The target is a DUF3106 domain-containing protein from Stenotrophomonas, or possibly one domain of it: SPAQREALLAPLRDRWNGADPAQRQRMLSHGQRWQSMSPEERDKARRGLRRFEHMSPEQREQARALFGQMRDLSPTQRDAMRERWSQMTADERREWVRDNPPPAKPR

The starting binder is a nanobody: QVQLVESGGGLVQPGGRLRLSCAASGFTGKIYLQQWYRQSPGTERELVAAINTSFGIPDYGDSVKGRFTISRDNAKTTVYLEMNSLKPEDTATYYCSAKAGGKQYWGRGTQVTVSS

Residues are numbered sequentially along each chain, without an antibody numbering scheme. The site on the target includes helical residues such as Gln69, Gln77, Ala80, Met81, Arg84 and Trp96, and loop residues Arg71, Asp72, Leu73, Ser74, Met88 and Asn100. All structures and outcomes here are computed, so any statement about binding is a prediction from a modelled interface. Each trial edits the best design so far, called the template, and is compared with it.

What happens with leucine in place of Tyr32 and valine in place of Ile57? In CDR1, Tyr32 rests on the target's Gln69 and hydrogen-bonds to Asp72. In CDR2, Ile57 lies against the target's Gln77, Ala80 and Met81. The modelled interface deteriorates, and no reliable pose emerges. Leucine's side chain cannot hydrogen-bond and valine has less reach, so either could be responsible.

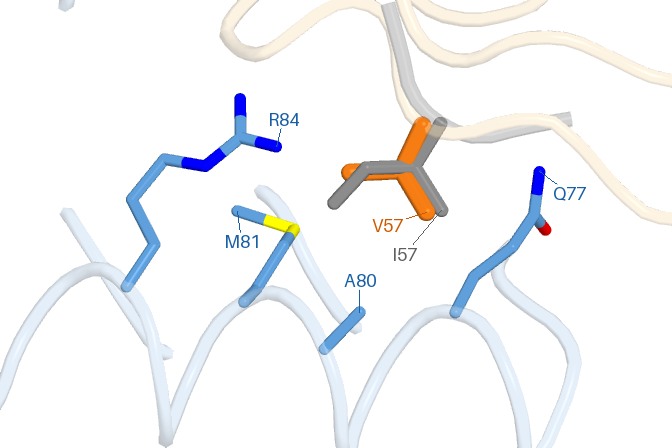
Valine in place of Ile57 near the target's Gln77, Ala80 and Met81, with the old side chain gray, the new one orange and target residues blue. Only one of the repeated predictions is pictured each time, with dashes for its possible hydrogen bonds; only those that persist from model to model count as bonds in the text.

How does serine fare in place of Lys99, the CDR3 residue that forms a salt bridge with the target's Asp72? The modelled interface holds about level, and the template stays. Serine makes no lasting contact, which suggests the salt bridge adds little overall.

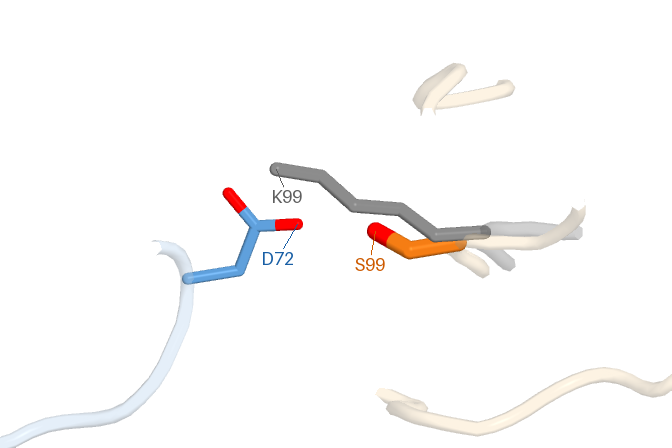
Serine in place of Lys99, with the target's Asp72.

What about methionine in place of Phe55, which sits in CDR2 against the target's Met81, Arg84, Met88 and Trp96? The modelled interface improves, and this design becomes the template. Met55 gives up Met88 but keeps the other partners and adds a backbone hydrogen bond to Arg84, while the binder's Ser54 gains a hydrogen bond to the target's Gln69. A flexible hydrophobic chain may settle into this patch more easily than a rigid ring.

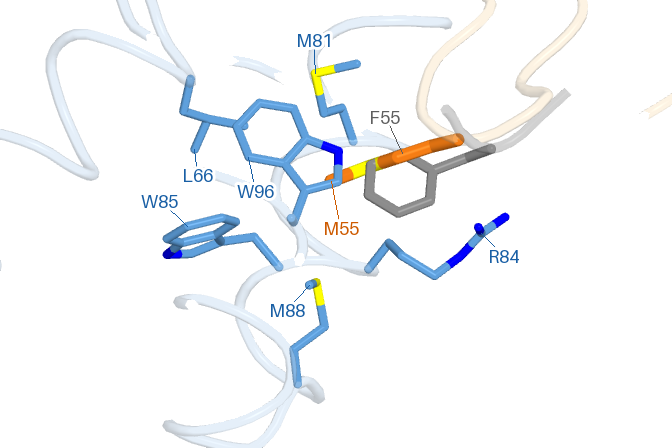
Methionine in place of Phe55, with the target's Met81, Arg84, Met88 and Trp96.

What follows from arginine in place of both Tyr32 and Asp59? Tyr32 hydrogen-bonds to the target's Asp72, while Asp59, in CDR2, hydrogen-bonds to the target's Ser74 and leans on Gln77. The modelled interface deteriorates sharply, leaving no dependable pose. Position 59 undergoes both a charge reversal and a gain in length, but this pair cannot show which edit does the harm.

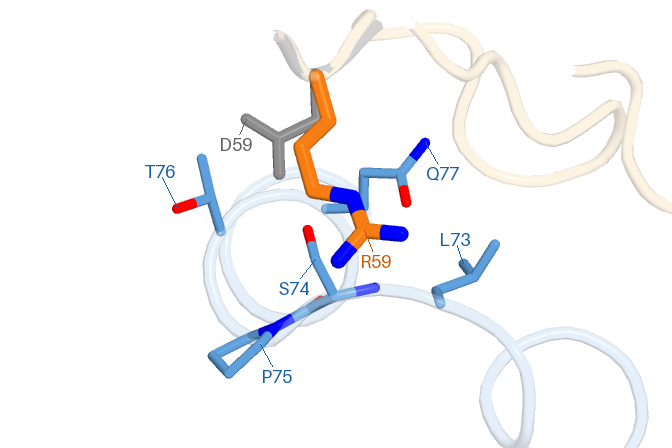
Arginine in place of Asp59, laid onto the earlier design's pose near the target's Ser74 and Gln77.

How does the design respond to glutamate in place of Leu33, a CDR1 residue nestled against the target's Asp72 and Leu73? The modelled interface deteriorates greatly, and the binder finds no convincing placement. Glutamate probably suits neither neighbour, since it would repel the aspartate and offer the leucine a charge instead of a nonpolar surface.

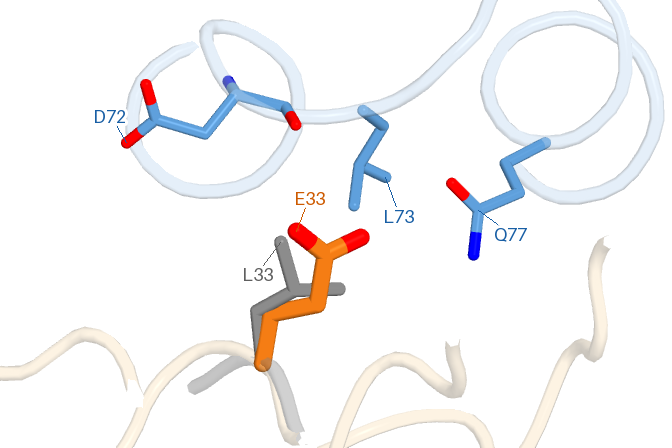
Glutamate in place of Leu33, laid onto the earlier design's pose near the target's Asp72 and Leu73.

Now consider proline in place of Lys30 and lysine in place of Tyr32: what do they do? In CDR1, Lys30 only grazes the target's Asp99 and Asn100, and Tyr32 bonds to Asp72. The modelled interface is essentially unchanged, so neither edit is kept. Pro30 has no steady partner, and Lys32 just brushes the target's Gly68 and Gln69. Other links also vanish, including the binder's Lys99 salt bridge, and the contacts do not explain why this costs so little.

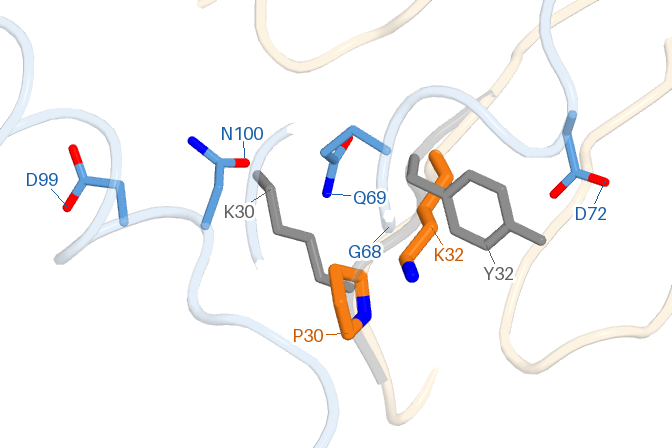
Lysine in place of Tyr32 and proline in place of Lys30, with the target's Gly68, Gln69, Asp72, Asp99 and Asn100.

What comes of tyrosine in place of Met55 and leucine in place of Pro58? Met55 lies on the target's Met81, Arg84 and Trp96, while Pro58, also in CDR2, hardly reaches Gln77. A large deterioration of the modelled interface follows, with no trustworthy pose. Phenylalanine fitted at 55, so a ring alone is an unlikely cause; the added hydroxyl or the loss of proline's backbone restraint might be.

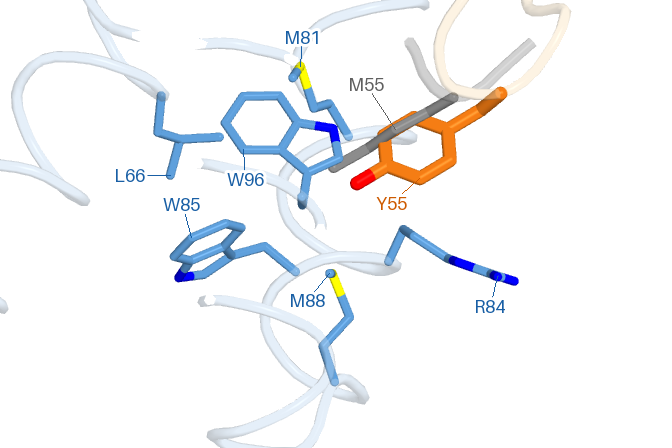
Tyrosine in place of Met55, with the target's Met81, Arg84, Met88 and Trp96.

What does serine do in place of Asp59, the hydrogen-bond partner of the target's Ser74? The modelled interface deteriorates. Ser59 still touches the target's Gln77, but the hydrogen bond disappears, as does the contact between the binder's Leu33 and the target's Leu73. Aspartate's carboxylate seems to help hold this target loop against the binder.

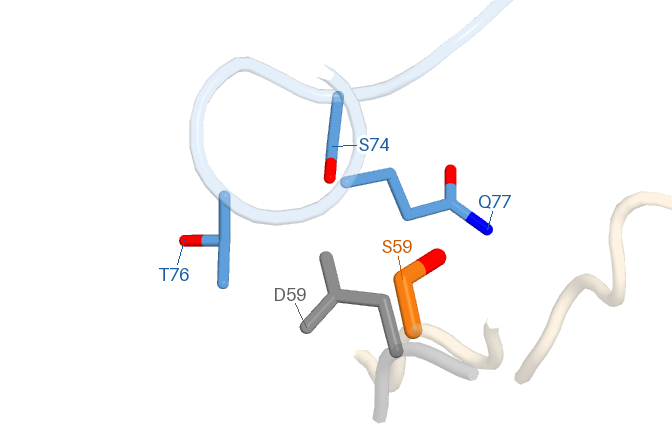
Serine in place of Asp59, with the target's Ser74, Thr76 and Gln77.

What if we put tryptophan in place of Ser54 and methionine in place of Ile57? Ser54, in CDR2, hydrogen-bonds to the target's Gln69 and Trp96, and Ile57 covers Gln77, Ala80 and Met81. Together the edits make the modelled interface deteriorate. Trp54 takes over the target's Met81, Arg84, Met88 and Trp96, while Met57 trades Met81 for Thr76. The binder's Met55 shifts toward Ala80, losing Trp96 and its bond to Arg84, so the new ring appears to displace an already well-seated neighbour.

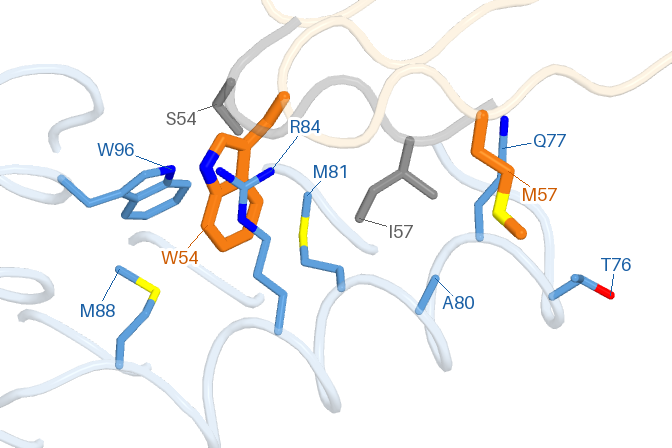
Tryptophan in place of Ser54 and methionine in place of Ile57, with the target's Thr76, Gln77, Met81, Arg84 and Trp96.

Where does tyrosine in place of Leu33 lead, together with serine in place of Asp59? Leu33 meets the target's Asp72 and Leu73, and Asp59 bonds to Ser74. The modelled interface deteriorates severely, and the pose becomes uncertain. Ser59 alone did less damage, so tyrosine probably adds to it, perhaps by crowding the target loop.

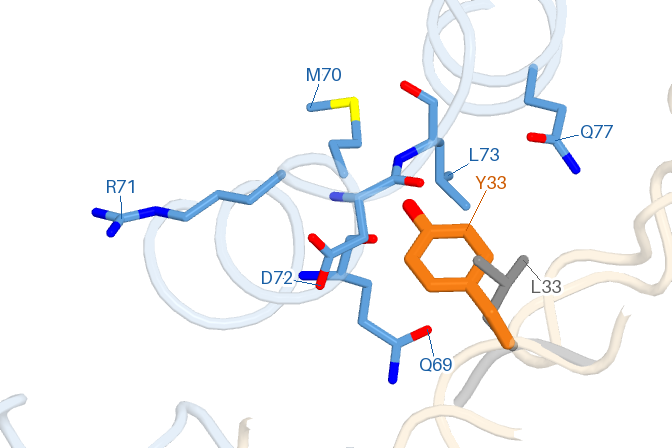
Tyrosine in place of Leu33, laid onto the earlier design's pose near the target's Asp72 and Leu73.

What results from serine in place of Lys30 and leucine in place of Ser54? Lys30 skims the target's Asp99 and Asn100, while Ser54 bonds to Gln69 and Trp96. The modelled interface deteriorates steeply, without a credible pose. Since the design tolerated losing Lys30 earlier, the leucine, which lacks serine's hydroxyl, is the likelier cause.

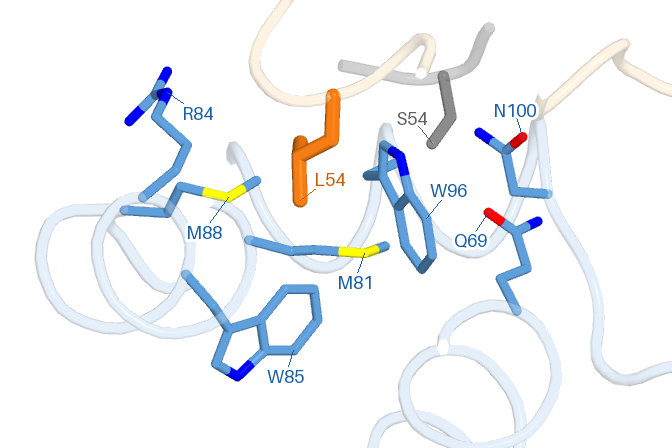
Leucine in place of Ser54, with the target's Gln69, Met81, Trp96 and Asn100.

How about phenylalanine in place of Leu33 and isoleucine in place of Ser54? The old residues touch the target's Asp72 and Leu73, and its Gln69 and Trp96, respectively. Again the modelled interface deteriorates greatly, and no pose can be trusted. Both edits add bulk at close contacts, and their effects cannot be separated.

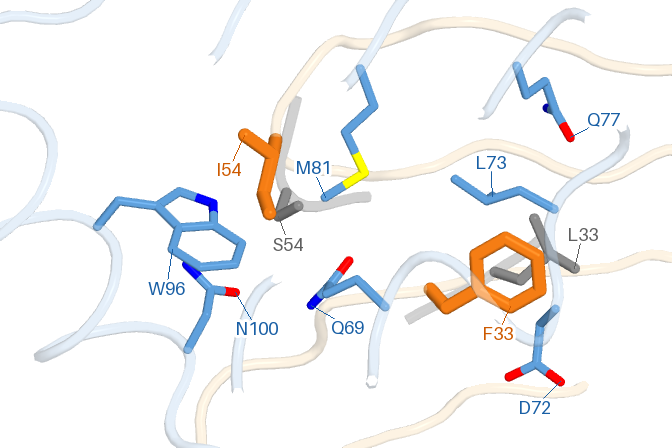
Isoleucine in place of Ser54 and phenylalanine in place of Leu33, with the target's Gln69, Asp72, Leu73 and Trp96.

What does glutamine alone do in place of Ser54, between the target's Gln69 and Trp96? The result is a large deterioration of the modelled interface, with no settled pose. Glutamine can hydrogen-bond too, so polarity is apparently not enough.

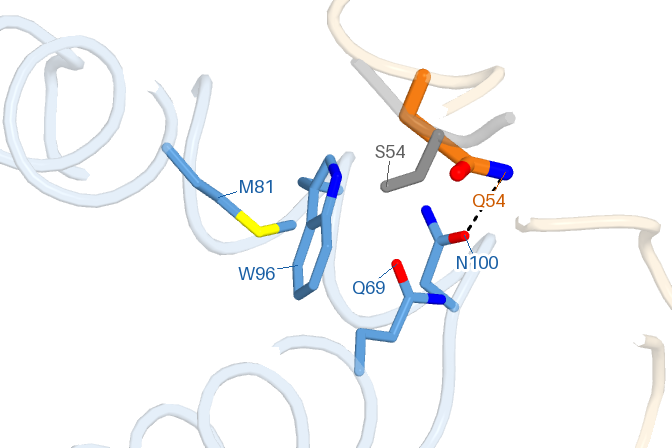
Glutamine in place of Ser54, with the target's Gln69, Met81 and Trp96.

And serine in place of Met55, which rests on the target's Met81, Arg84 and Trp96? The modelled interface deteriorates heavily, and the binder has no reliable position. Serine probably leaves bare the hydrophobic patch that methionine and phenylalanine both cover.

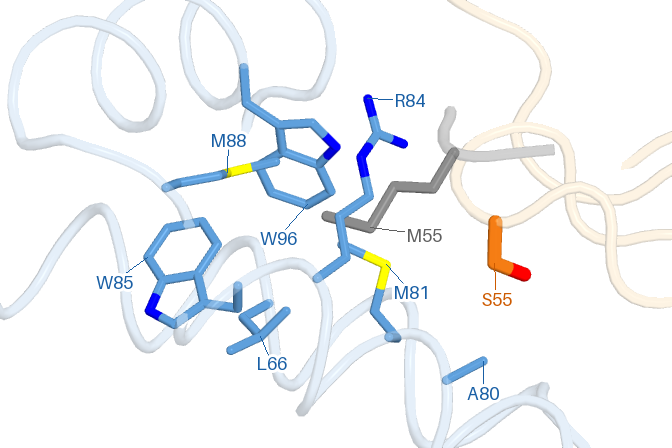
Serine in place of Met55, with the target's Met81, Arg84 and Trp96.

How does asparagine behave in place of Ser54, the partner of the target's Gln69 and Trp96? Here too the modelled interface deteriorates sharply and yields no dependable pose. Even this modest enlargement may not fit where serine sits. The much larger tryptophan did retain a pose, but in a paired edit and with the loop's contacts rearranged.

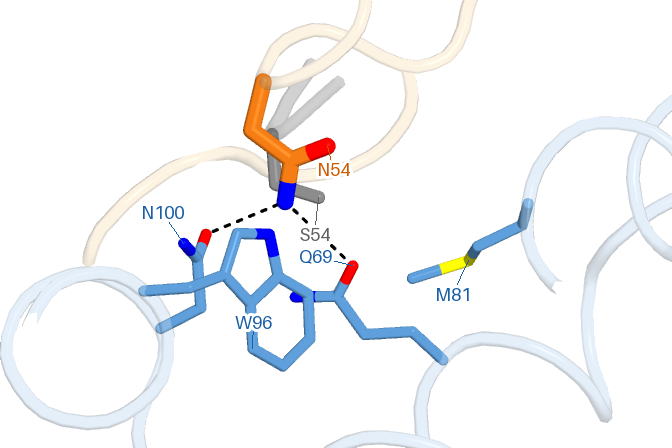
Asparagine in place of Ser54, with the target's Gln69, Met81 and Trp96.

What changes with histidine in place of Lys99, salt-bridged to the target's Asp72? The modelled interface improves, and His99 joins Met55 in the template. Histidine lies against Asp72 and hydrogen-bonds to it. Its ring may supply a better-defined contact than flexible lysine, while reaching a partner that serine misses.

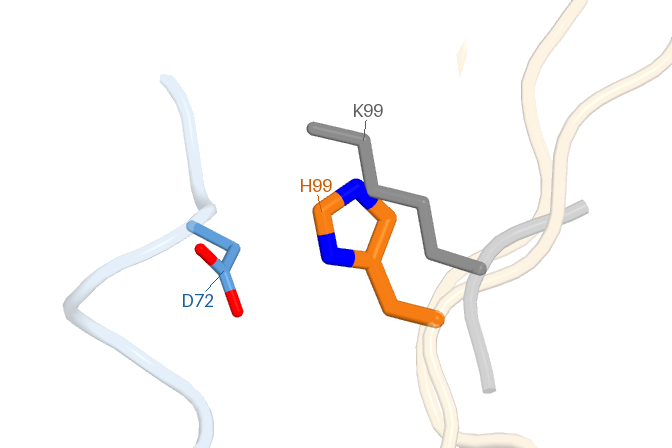
Histidine in place of Lys99, with the target's Asp72.

What is the effect of arginine in place of Tyr32 with alanine in place of Asn52? Tyr32 touches the target's Gln69 and bonds to Asp72, while Asn52, in CDR2, bonds to Gln69 and touches Met81. With this pair the modelled interface improves, and both edits enter the template. Arg32 forms a salt bridge with Asp72 and a hydrogen bond to the backbone of the target's Arg71, despite the like charge nearby. Ala52 meets the target's Leu73, and the binder's Ser54 exchanges its earlier hydrogen bonds for a backbone bond to Trp96. Either edit may drive the gain, though it casts suspicion on Arg59 in the earlier arginine pair.

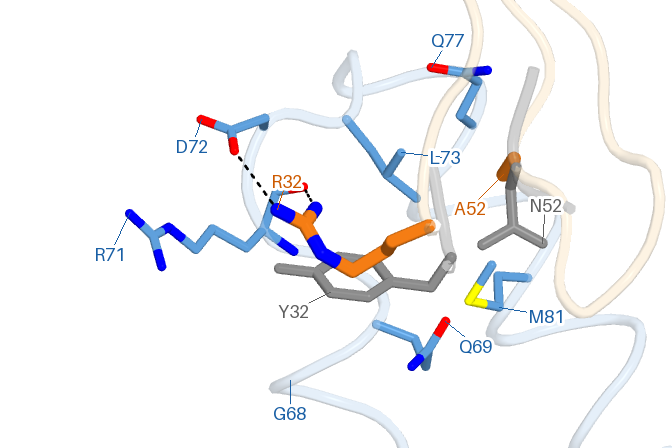
Arginine in place of Tyr32 and alanine in place of Asn52, with the target's Gln69, Arg71, Asp72, Leu73 and Met81.

What about tryptophan in place of Gly102, a CDR3 residue in only faint contact with the target's Arg71? The modelled interface stays about the same, and the template keeps its glycine. Trp102 spreads over the target's Arg71, Pro103 and Pro106, but the binder's Arg32 leaves Gln69 and Ser54 loses its backbone bond to Trp96. The gains and losses may cancel.

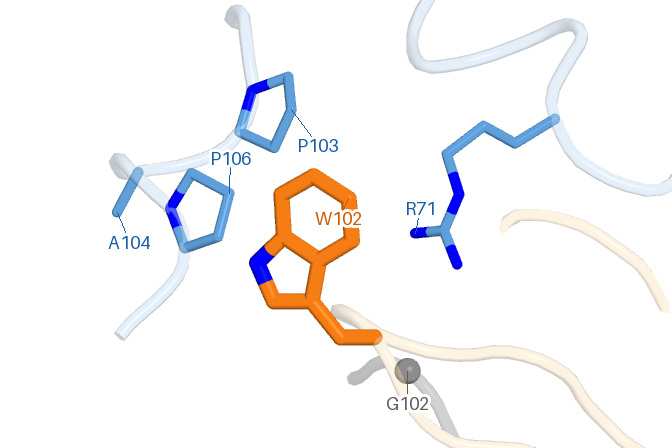
Tryptophan in place of Gly102, with the target's Arg71, Pro103 and Pro106.

What happens with leucine in place of Lys30 and arginine in place of Asp59? Lys30 now hydrogen-bonds to the target's Asn100 and the backbone of its Asp99, and Asp59 still bonds to Ser74. The modelled interface deteriorates greatly, with no convincing pose. Arg59 is common to this setback and an earlier one, making it the main suspect, although it is never tested alone.

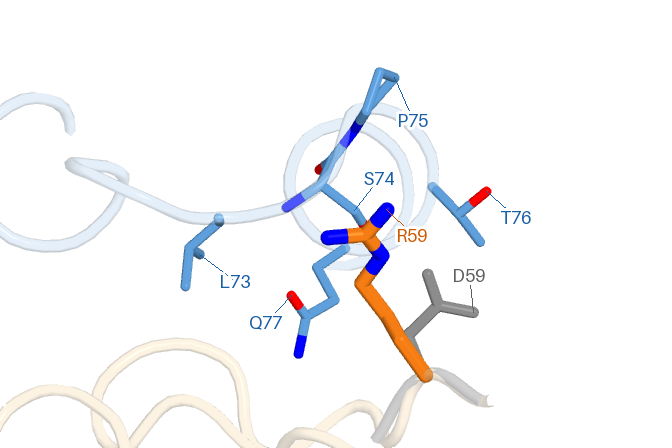
Arginine in place of Asp59, laid onto the earlier design's pose near the target's Ser74 and Gln77.

The best design overall carries arginine in place of Tyr32, alanine in place of Asn52, methionine in place of Phe55 and histidine in place of Lys99. Its modelled interface improves greatly on the start, though the prediction is only moderately confident.

Its sequence is: QVQLVESGGGLVQPGGRLRLSCAASGFTGKIRLQQWYRQSPGTERELVAAIATSMGIPDYGDSVKGRFTISRDNAKTTVYLEMNSLKPEDTATYYCSAHAGGKQYWGRGTQVTVSS

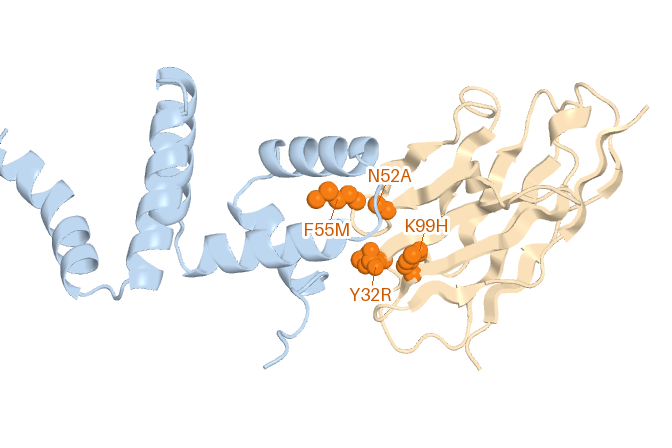
The whole final complex, with the target pale blue, the binder pale orange and side chains that differ from the start shown as orange spheres.

For this target, the predictions favor a flexible hydrophobic side chain at binder position 55, methionine being the best tried, against the target's Met81, Arg84 and Trp96. They favor a small serine beside it at 54, and Ile57 remains over the target's Gln77, Ala80 and Met81. Along the target's loop from Arg71 to Ser74, they favor hydrogen-bond donors for Asp72 from the binder's His99 and Arg32, the latter tested successfully only alongside Ala52. The binder's Leu33 and Ala52 give Leu73 compact nonpolar partners, and its Asp59 bonds to Ser74.

The predictions argue against a negative charge at binder position 33, a small polar residue at 55, larger residues at 54 and the loss of aspartate at 59. Paired edits also cast doubt on aromatic rings at 33. Extra bulk at 102 adds contact with no predicted benefit.